Side-chain changes in a minibinder against a RelE/ParE family toxin

The target was a type II toxin-antitoxin system RelE/ParE family toxin from Chromatiaceae.

Target sequence: MTQVRLTRGALDDIRRVLRCSEAEFGVAARTRYRILLDQALRDLAEDQGRIGVKSITDVRPGYFVYHLKWSKARVGGASVGRPRHLLVFSVDATGDVIIAAVAHEREMLERHLNP

Starting minibinder sequence: VNLLDVIFEAIEDAGMSVTEFELELKDGTWYLWSPNGEPVYFDTDKLTDAEIRRALDAFLARVRQ

A model of the two together, with the target as the first chain:
Amino acid sequence: MTQVRLTRGALDDIRRVLRCSEAEFGVAARTRYRILLDQALRDLAEDQGRIGVKSITDVRPGYFVYHLKWSKARVGGASVGRPRHLLVFSVDATGDVIIAAVAHEREMLERHLNP
Amino acid sequence: VNLLDVIFEAIEDAGMSVTEFELELKDGTWYLWSPNGEPVYFDTDKLTDAEIRRALDAFLARVRQ
Repeated sequence: MTQVRLTRGALDDIRRVLRCSEAEFGVAARTRYRILLDQALRDLAEDQGRIGVKSITDVRPGYFVYHLKWSKARVGGASVGRPRHLLVFSVDATGDVIIAAVAHEREMLERHLNP
Repeated sequence: VNLLDVIFEAIEDAGMSVTEFELELKDGTWYLWSPNGEPVYFDTDKLTDAEIRRALDAFLARVRQ
């Protein structure tokens, strides 16, 4: 089984994303977002090359992104309506998934568009 | 099981920062690694949130020693 490791920075990113979701949309929204994040991490542990995984080697060598929307259908019950974040990860020499960050889709787009 | 929320709450209640820790999913089991390299792990299939929180509180108390 592939291991998934959340770096210190990625864990802090998740904390901030969940706190922002609660502050803007309430506890129920935070809970739905947390469940989606957990599912996405498990989906990458199962298959690091699953549908939705994209290489960003042209921007950052050795890195991939996975938008949370691709795990939305796998969550039972009420789900996040329009997920806005993606996981940024690399794969180490043993094949383990190393989550480097959780980024907002707008932040990734702005980096690509602002030379 | 709300493992991420339980972890964040326990660390913050202990007066620590989540940036001091790493979290790993290995073979279906979650491991929380302390700054000094000591892990705690959970069988989330069998434990309630309260049982996990109690184990986390004990772990964090040891880390602070």

All structures and binding effects were computed rather than measured, with each outcome reflecting an assessment of the predicted interface.

The first trial changed the binder's E to F at position 24, L to Q at position 25 and P to K at position 35. E24 had brushed target Q3, V4 and R5, and P35 target R8, while L25 paired its backbone with target V4 and rested against target R42. Computationally, the variant bound less favorably than the starting design, which remained the baseline. It could not be placed reliably on the target, and no single mutation could be blamed.

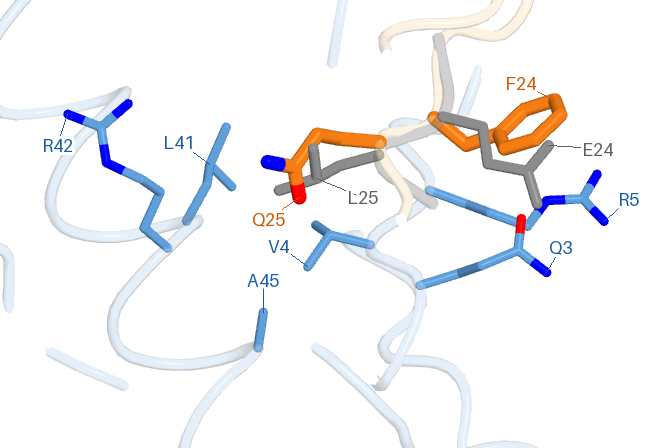
Binder mutations L25Q and E24F near target Q3, V4, R5 and R42, with old side chains gray, new ones orange and target residues blue. Each close-up shows one of several predicted models, with close polar atoms joined by dashes; the text goes by what most predictions agree on, which may be fewer bonds.

The second trial changed T to N at position 19, a loop residue that touched target D12 and hydrogen-bonded through its backbone to target R8. The variant was predicted to be affinity-enhancing and became the baseline. N19 kept only the D12 contact, while binder E22 gained one with target T7, perhaps reflecting a resettling of the loop and adjoining strand.

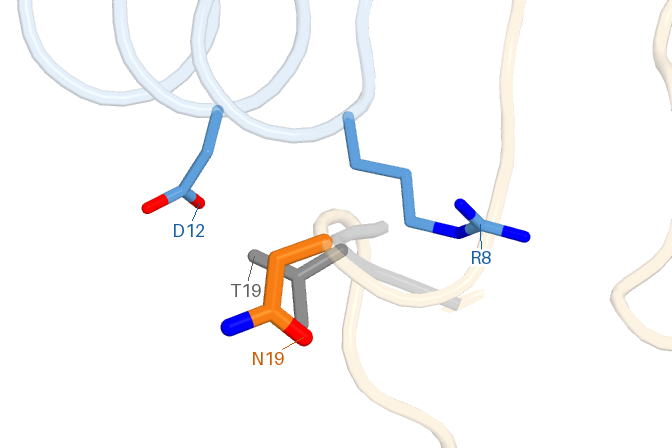
Binder mutation T19N beside target R8 and D12.

Next came N to P at position 2, where the asparagine lay against target R34 and hydrogen-bonded to it. Introduced into the baseline, the mutation produced a large loss in predicted binding and was dropped. Proline still touched R34 but lacked the hydrogen bond, and binder E22 lost its contacts with target R5 and T7. The cost may have depended on that distant shift rather than on proline itself.

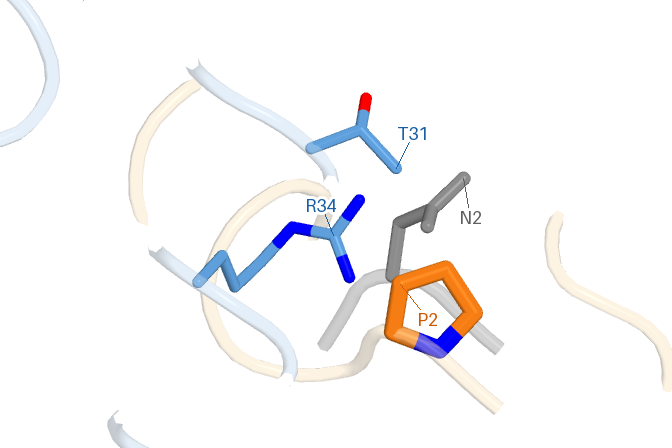
Binder mutation N2P beside target T31 and R34.

The fourth trial changed E to K at position 20, a loop site that only grazed target R8. Affinity was expected to hold steady, and the baseline was retained. Lysine made equally little contact, which probably explained the indifference to charge.

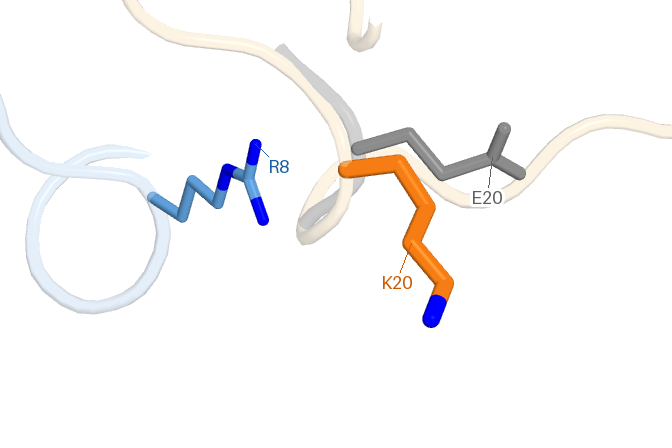
Binder mutation E20K beside target R8.

The fifth trial changed K to R at position 46, in a loop with no lasting target contact. In the model, this binder bound comparably to the baseline and was not adopted. Arginine preserved the charge and likewise stayed out of the interface.

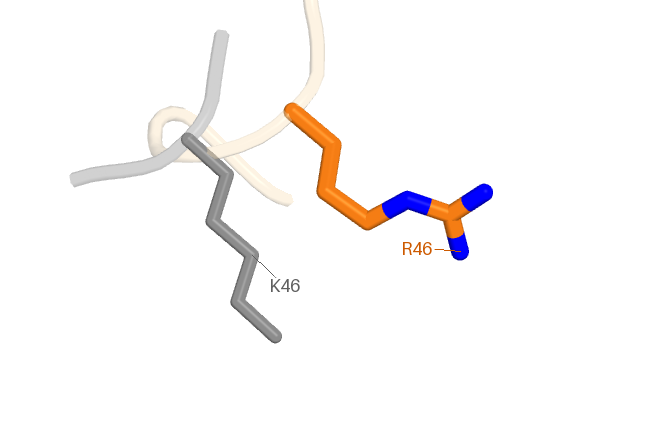
Binder mutation K46R, with no target residue close enough to draw.

The sixth trial combined E to D at position 12, F to L at position 21 and K to E at position 26. Helical E12 had formed a salt bridge with target R15, F21 had skimmed target R8 and L11, and K26 had leaned on target Q3. The combination was predicted to be strongly affinity-lowering and was discarded. No dependable binding arrangement emerged, so the contacts offered no explanation.

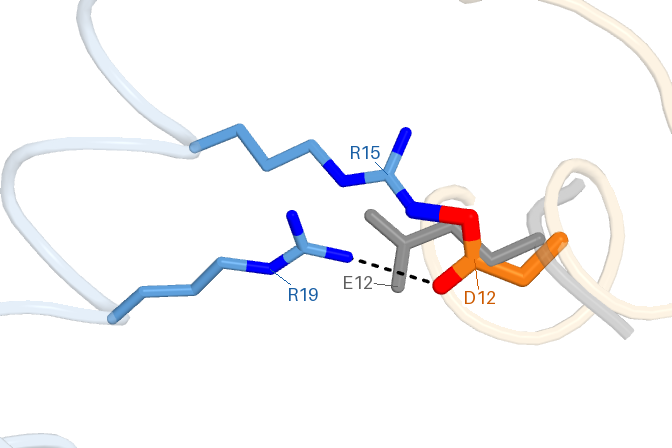
Binder mutation E12D beside target R15 and R19.

The seventh trial changed L to M at position 23, in the binder's first strand. Leucine had paired its backbone with target L6 and packed against target L6 and L11. The mutation produced a gain in computed binding and was carried forward. Methionine kept these contacts, while the backbone of binder G28 gained a hydrogen bond to target R42 and binder W30 reached target L6. A flexible, unbranched side chain may have fitted this hydrophobic patch better.

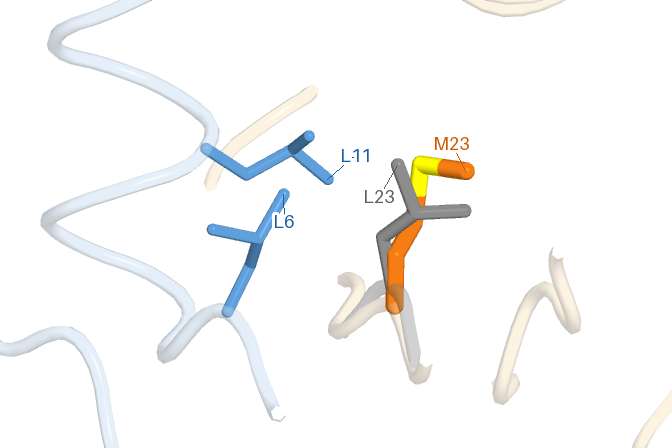
Binder mutation L23M beside target L6 and L11.

The eighth trial combined N to P at position 2, S to E at position 17 and E to Q at position 24. N2 still hydrogen-bonded to target R34, loop residue S17 had no steady partner, and strand residue E24 lay against target R5. Affinity was expected to rise, and all three mutations entered the baseline. P2 touched R34 without the hydrogen bond, E17 remained free, and Q24 kept the R5 contact while adding a hydrogen bond to target Q3. That bond may have helped, but its effect was not isolated. Notably, a proline that had been costly alone was accommodated in this background.

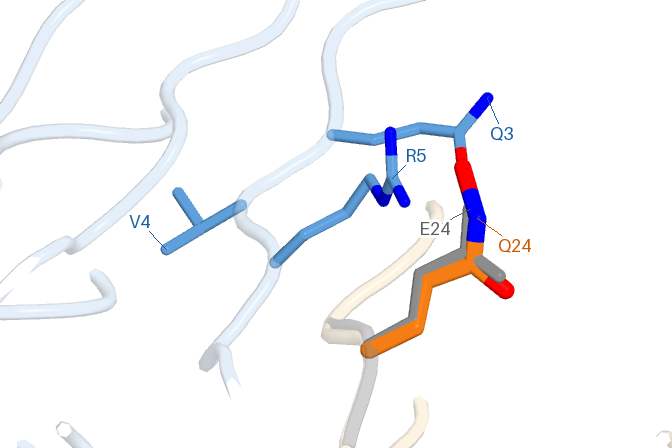
Binder mutation E24Q beside target Q3, V4 and R5.

The ninth trial changed M back to L at position 23, where methionine contacted target L6 and L11. Computationally, the revertant bound far less favorably, so methionine stayed. Leucine kept the local contacts, but binder G28 lost its bond to target R42, and binder E22 its packing on target T7 and R8. New polar contacts with target R15 and R8 apparently did not compensate, again suggesting that methionine helped its surroundings settle.

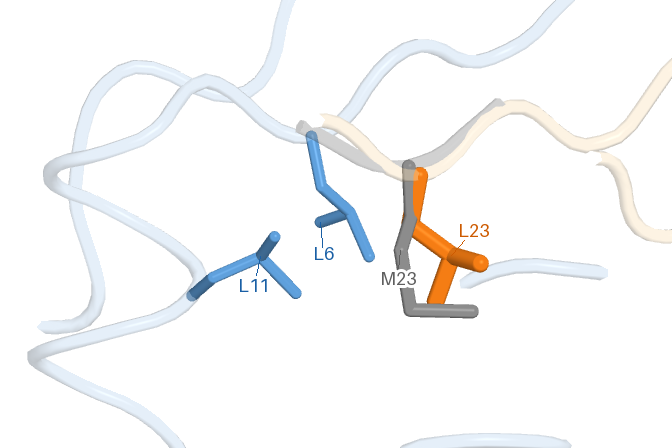
Binder mutation M23L beside target L6 and L11.

The tenth trial changed E to I at position 12, E to R at position 20 and E to M at position 22. E12 had grazed target R15 and R19, and E20 target R8, whereas E22 formed salt bridges with target R5 and R8 and touched target T7. The variant was predicted to be sharply affinity-lowering and was set aside. It had no reliable placement. Removing three acids near an arginine-rich surface was a plausible cause, though their shares could not be separated.

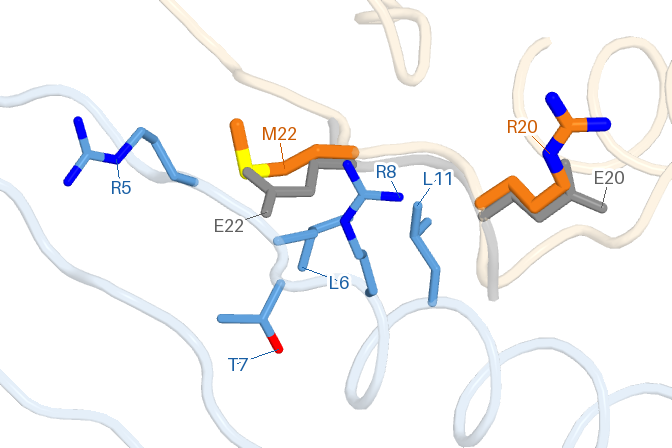
Binder mutations E22M and E20R near target R5, T7 and R8.

The eleventh trial changed D to E at position 5, a helical residue that formed salt bridges with target R30 and R34. Introduced into the baseline, it produced a large loss in modelled binding and was rejected. Glutamate still touched R34 but made neither bridge. Since the charge was unchanged, the extra methylene probably carried the carboxylate out of position.

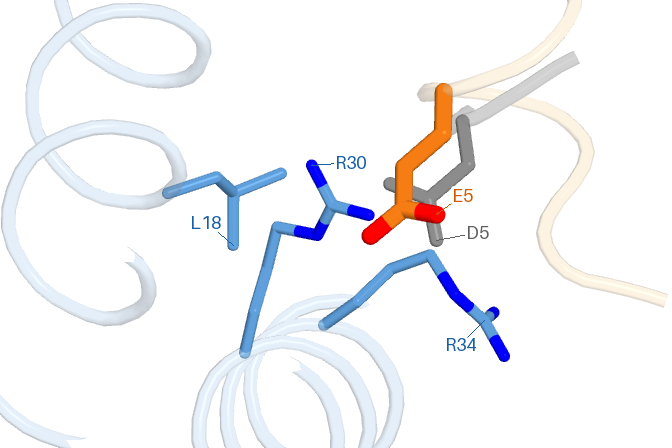
Binder mutation D5E beside target L18, R30 and R34.

The twelfth trial changed W to V at position 30, in the second strand. Tryptophan had covered target L6 and L41 and hydrogen-bonded to target D38. Affinity was expected to fall steeply, and the baseline stood. Valine, presumably too short, made no steady target contact, and binder L25 and G28 lost their hold on target R42.

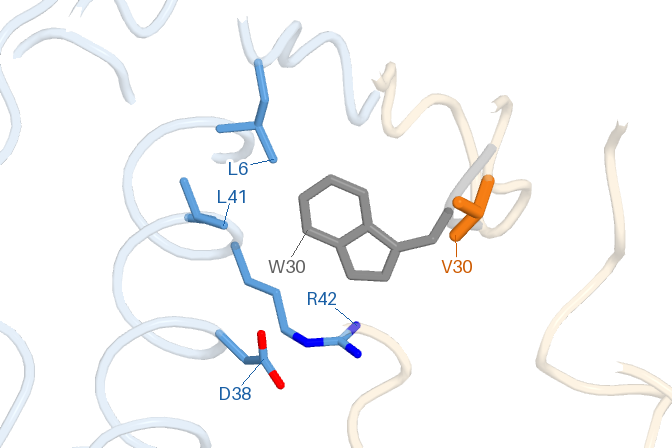
Binder mutation W30V beside target L6, D38, L41 and R42.

The thirteenth trial changed L to I at position 25, where leucine paired with target V4 and rested on target R42. By computation, this binder bound much less favorably and was not kept. Isoleucine preserved the backbone pairing but packed on target V4 and L41 instead. Binder G28 lost target R42, and binder W30 lost target L6 and D38, suggesting that branching close to the backbone disturbed neighboring residues.

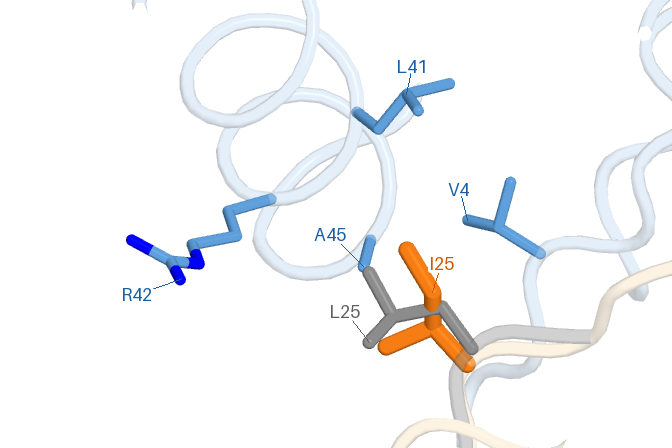
Binder mutation L25I beside target V4, L41, R42 and A45.

The fourteenth trial changed V to I at position 6, a site in the first helix without a steady target contact. The variant was predicted to be affinity-enhancing and became the baseline. Isoleucine did not engage the target either, so the contacts left the gain unexplained.

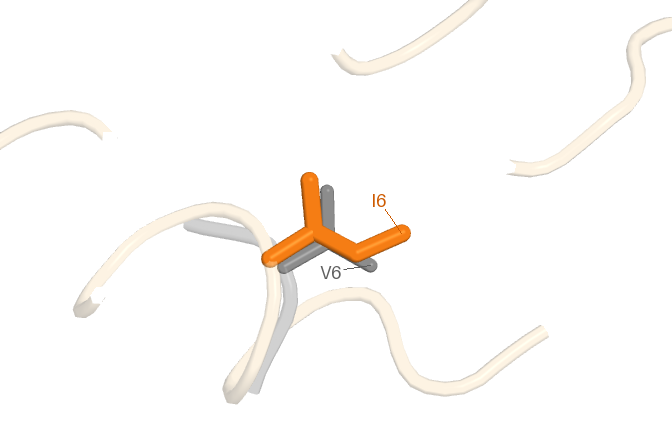
Binder mutation V6I, with no target residue close enough to draw.

The fifteenth trial changed W to Y at position 30, replacing the ring that contacted target L6, L41 and D38. This produced no net change in predicted binding, and tryptophan was retained. Tyrosine lost L6 but kept the D38 hydrogen bond and L41 packing, while binder L25 also reached L41. An aromatic ring bearing a hydrogen-bond donor seemed sufficient.

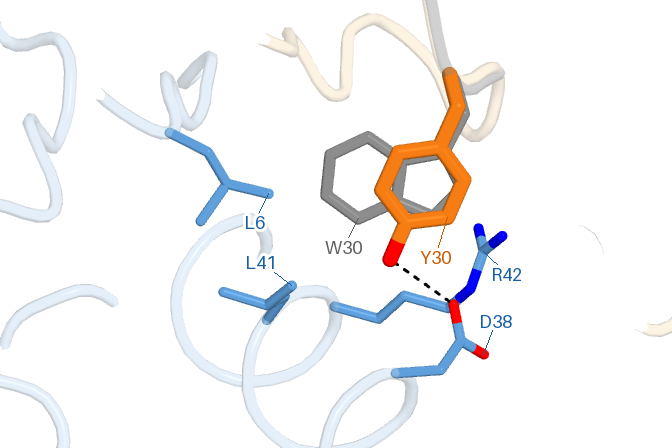
Binder mutation W30Y beside target L6, D38, L41 and R42.

The sixteenth trial changed M to L at position 23, E to R at position 38 and P to N at position 39. M23 contacted target L6 and L11, while the other two, in the third strand, had no steady target partners. Affinity was expected to fall, and the variant was dropped. Binder R38 and N39 stayed out of the interface and L23 kept the local contacts, but binder W30 lost target L6. The earlier reversion made leucine the likeliest cause.

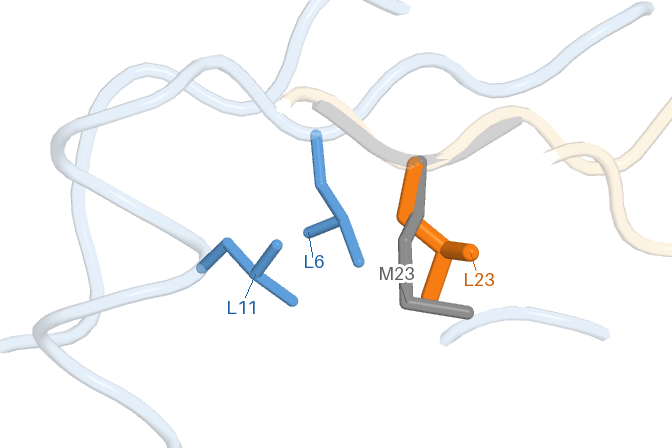
Binder mutation M23L near target L6 and L11.

The best design overall carried N2P, V6I, S17E, T19N, L23M and E24Q. It had a confidently modelled interface and was predicted to bind far better than the starting design.

Final sequence: VPLLDIIFEAIEDAGMEVNEFEMQLKDGTWYLWSPNGEPVYFDTDKLTDAEIRRALDAFLARVRQ

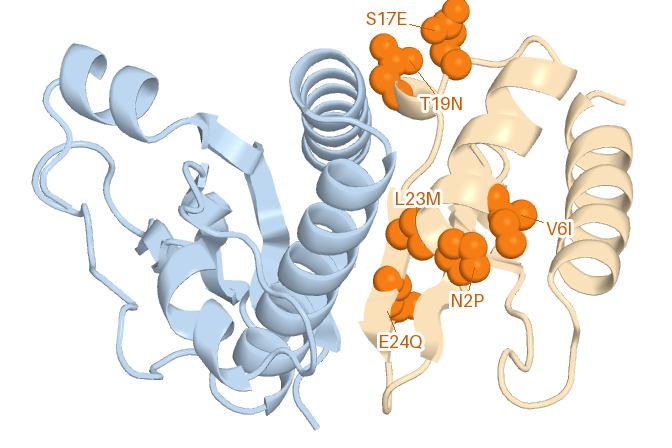
The final complex, with the target pale blue, the binder pale orange and side chains that differ from the start as orange spheres.

Taken together, the predictions favored a binder strand that paired with target V4 and L6, carrying methionine rather than leucine at position 23 and leucine rather than isoleucine at position 25. Position 30 called for an aromatic hydrogen-bond donor, tryptophan or tyrosine, to reach target L41 and D38, and position 5 for aspartate to bridge target R30 and R34. Asparagine was preferred to threonine at position 19, and isoleucine to valine at position 6. Binder E22 and Q24 supplied polar contacts with target R5 and Q3, and binder F8 and V18 covered the helix around target L11, although none of these four was tested alone. The predictions argued against valine at position 30, a longer acid at position 5 and, less certainly, stripping several acids from the face that met the target's arginines.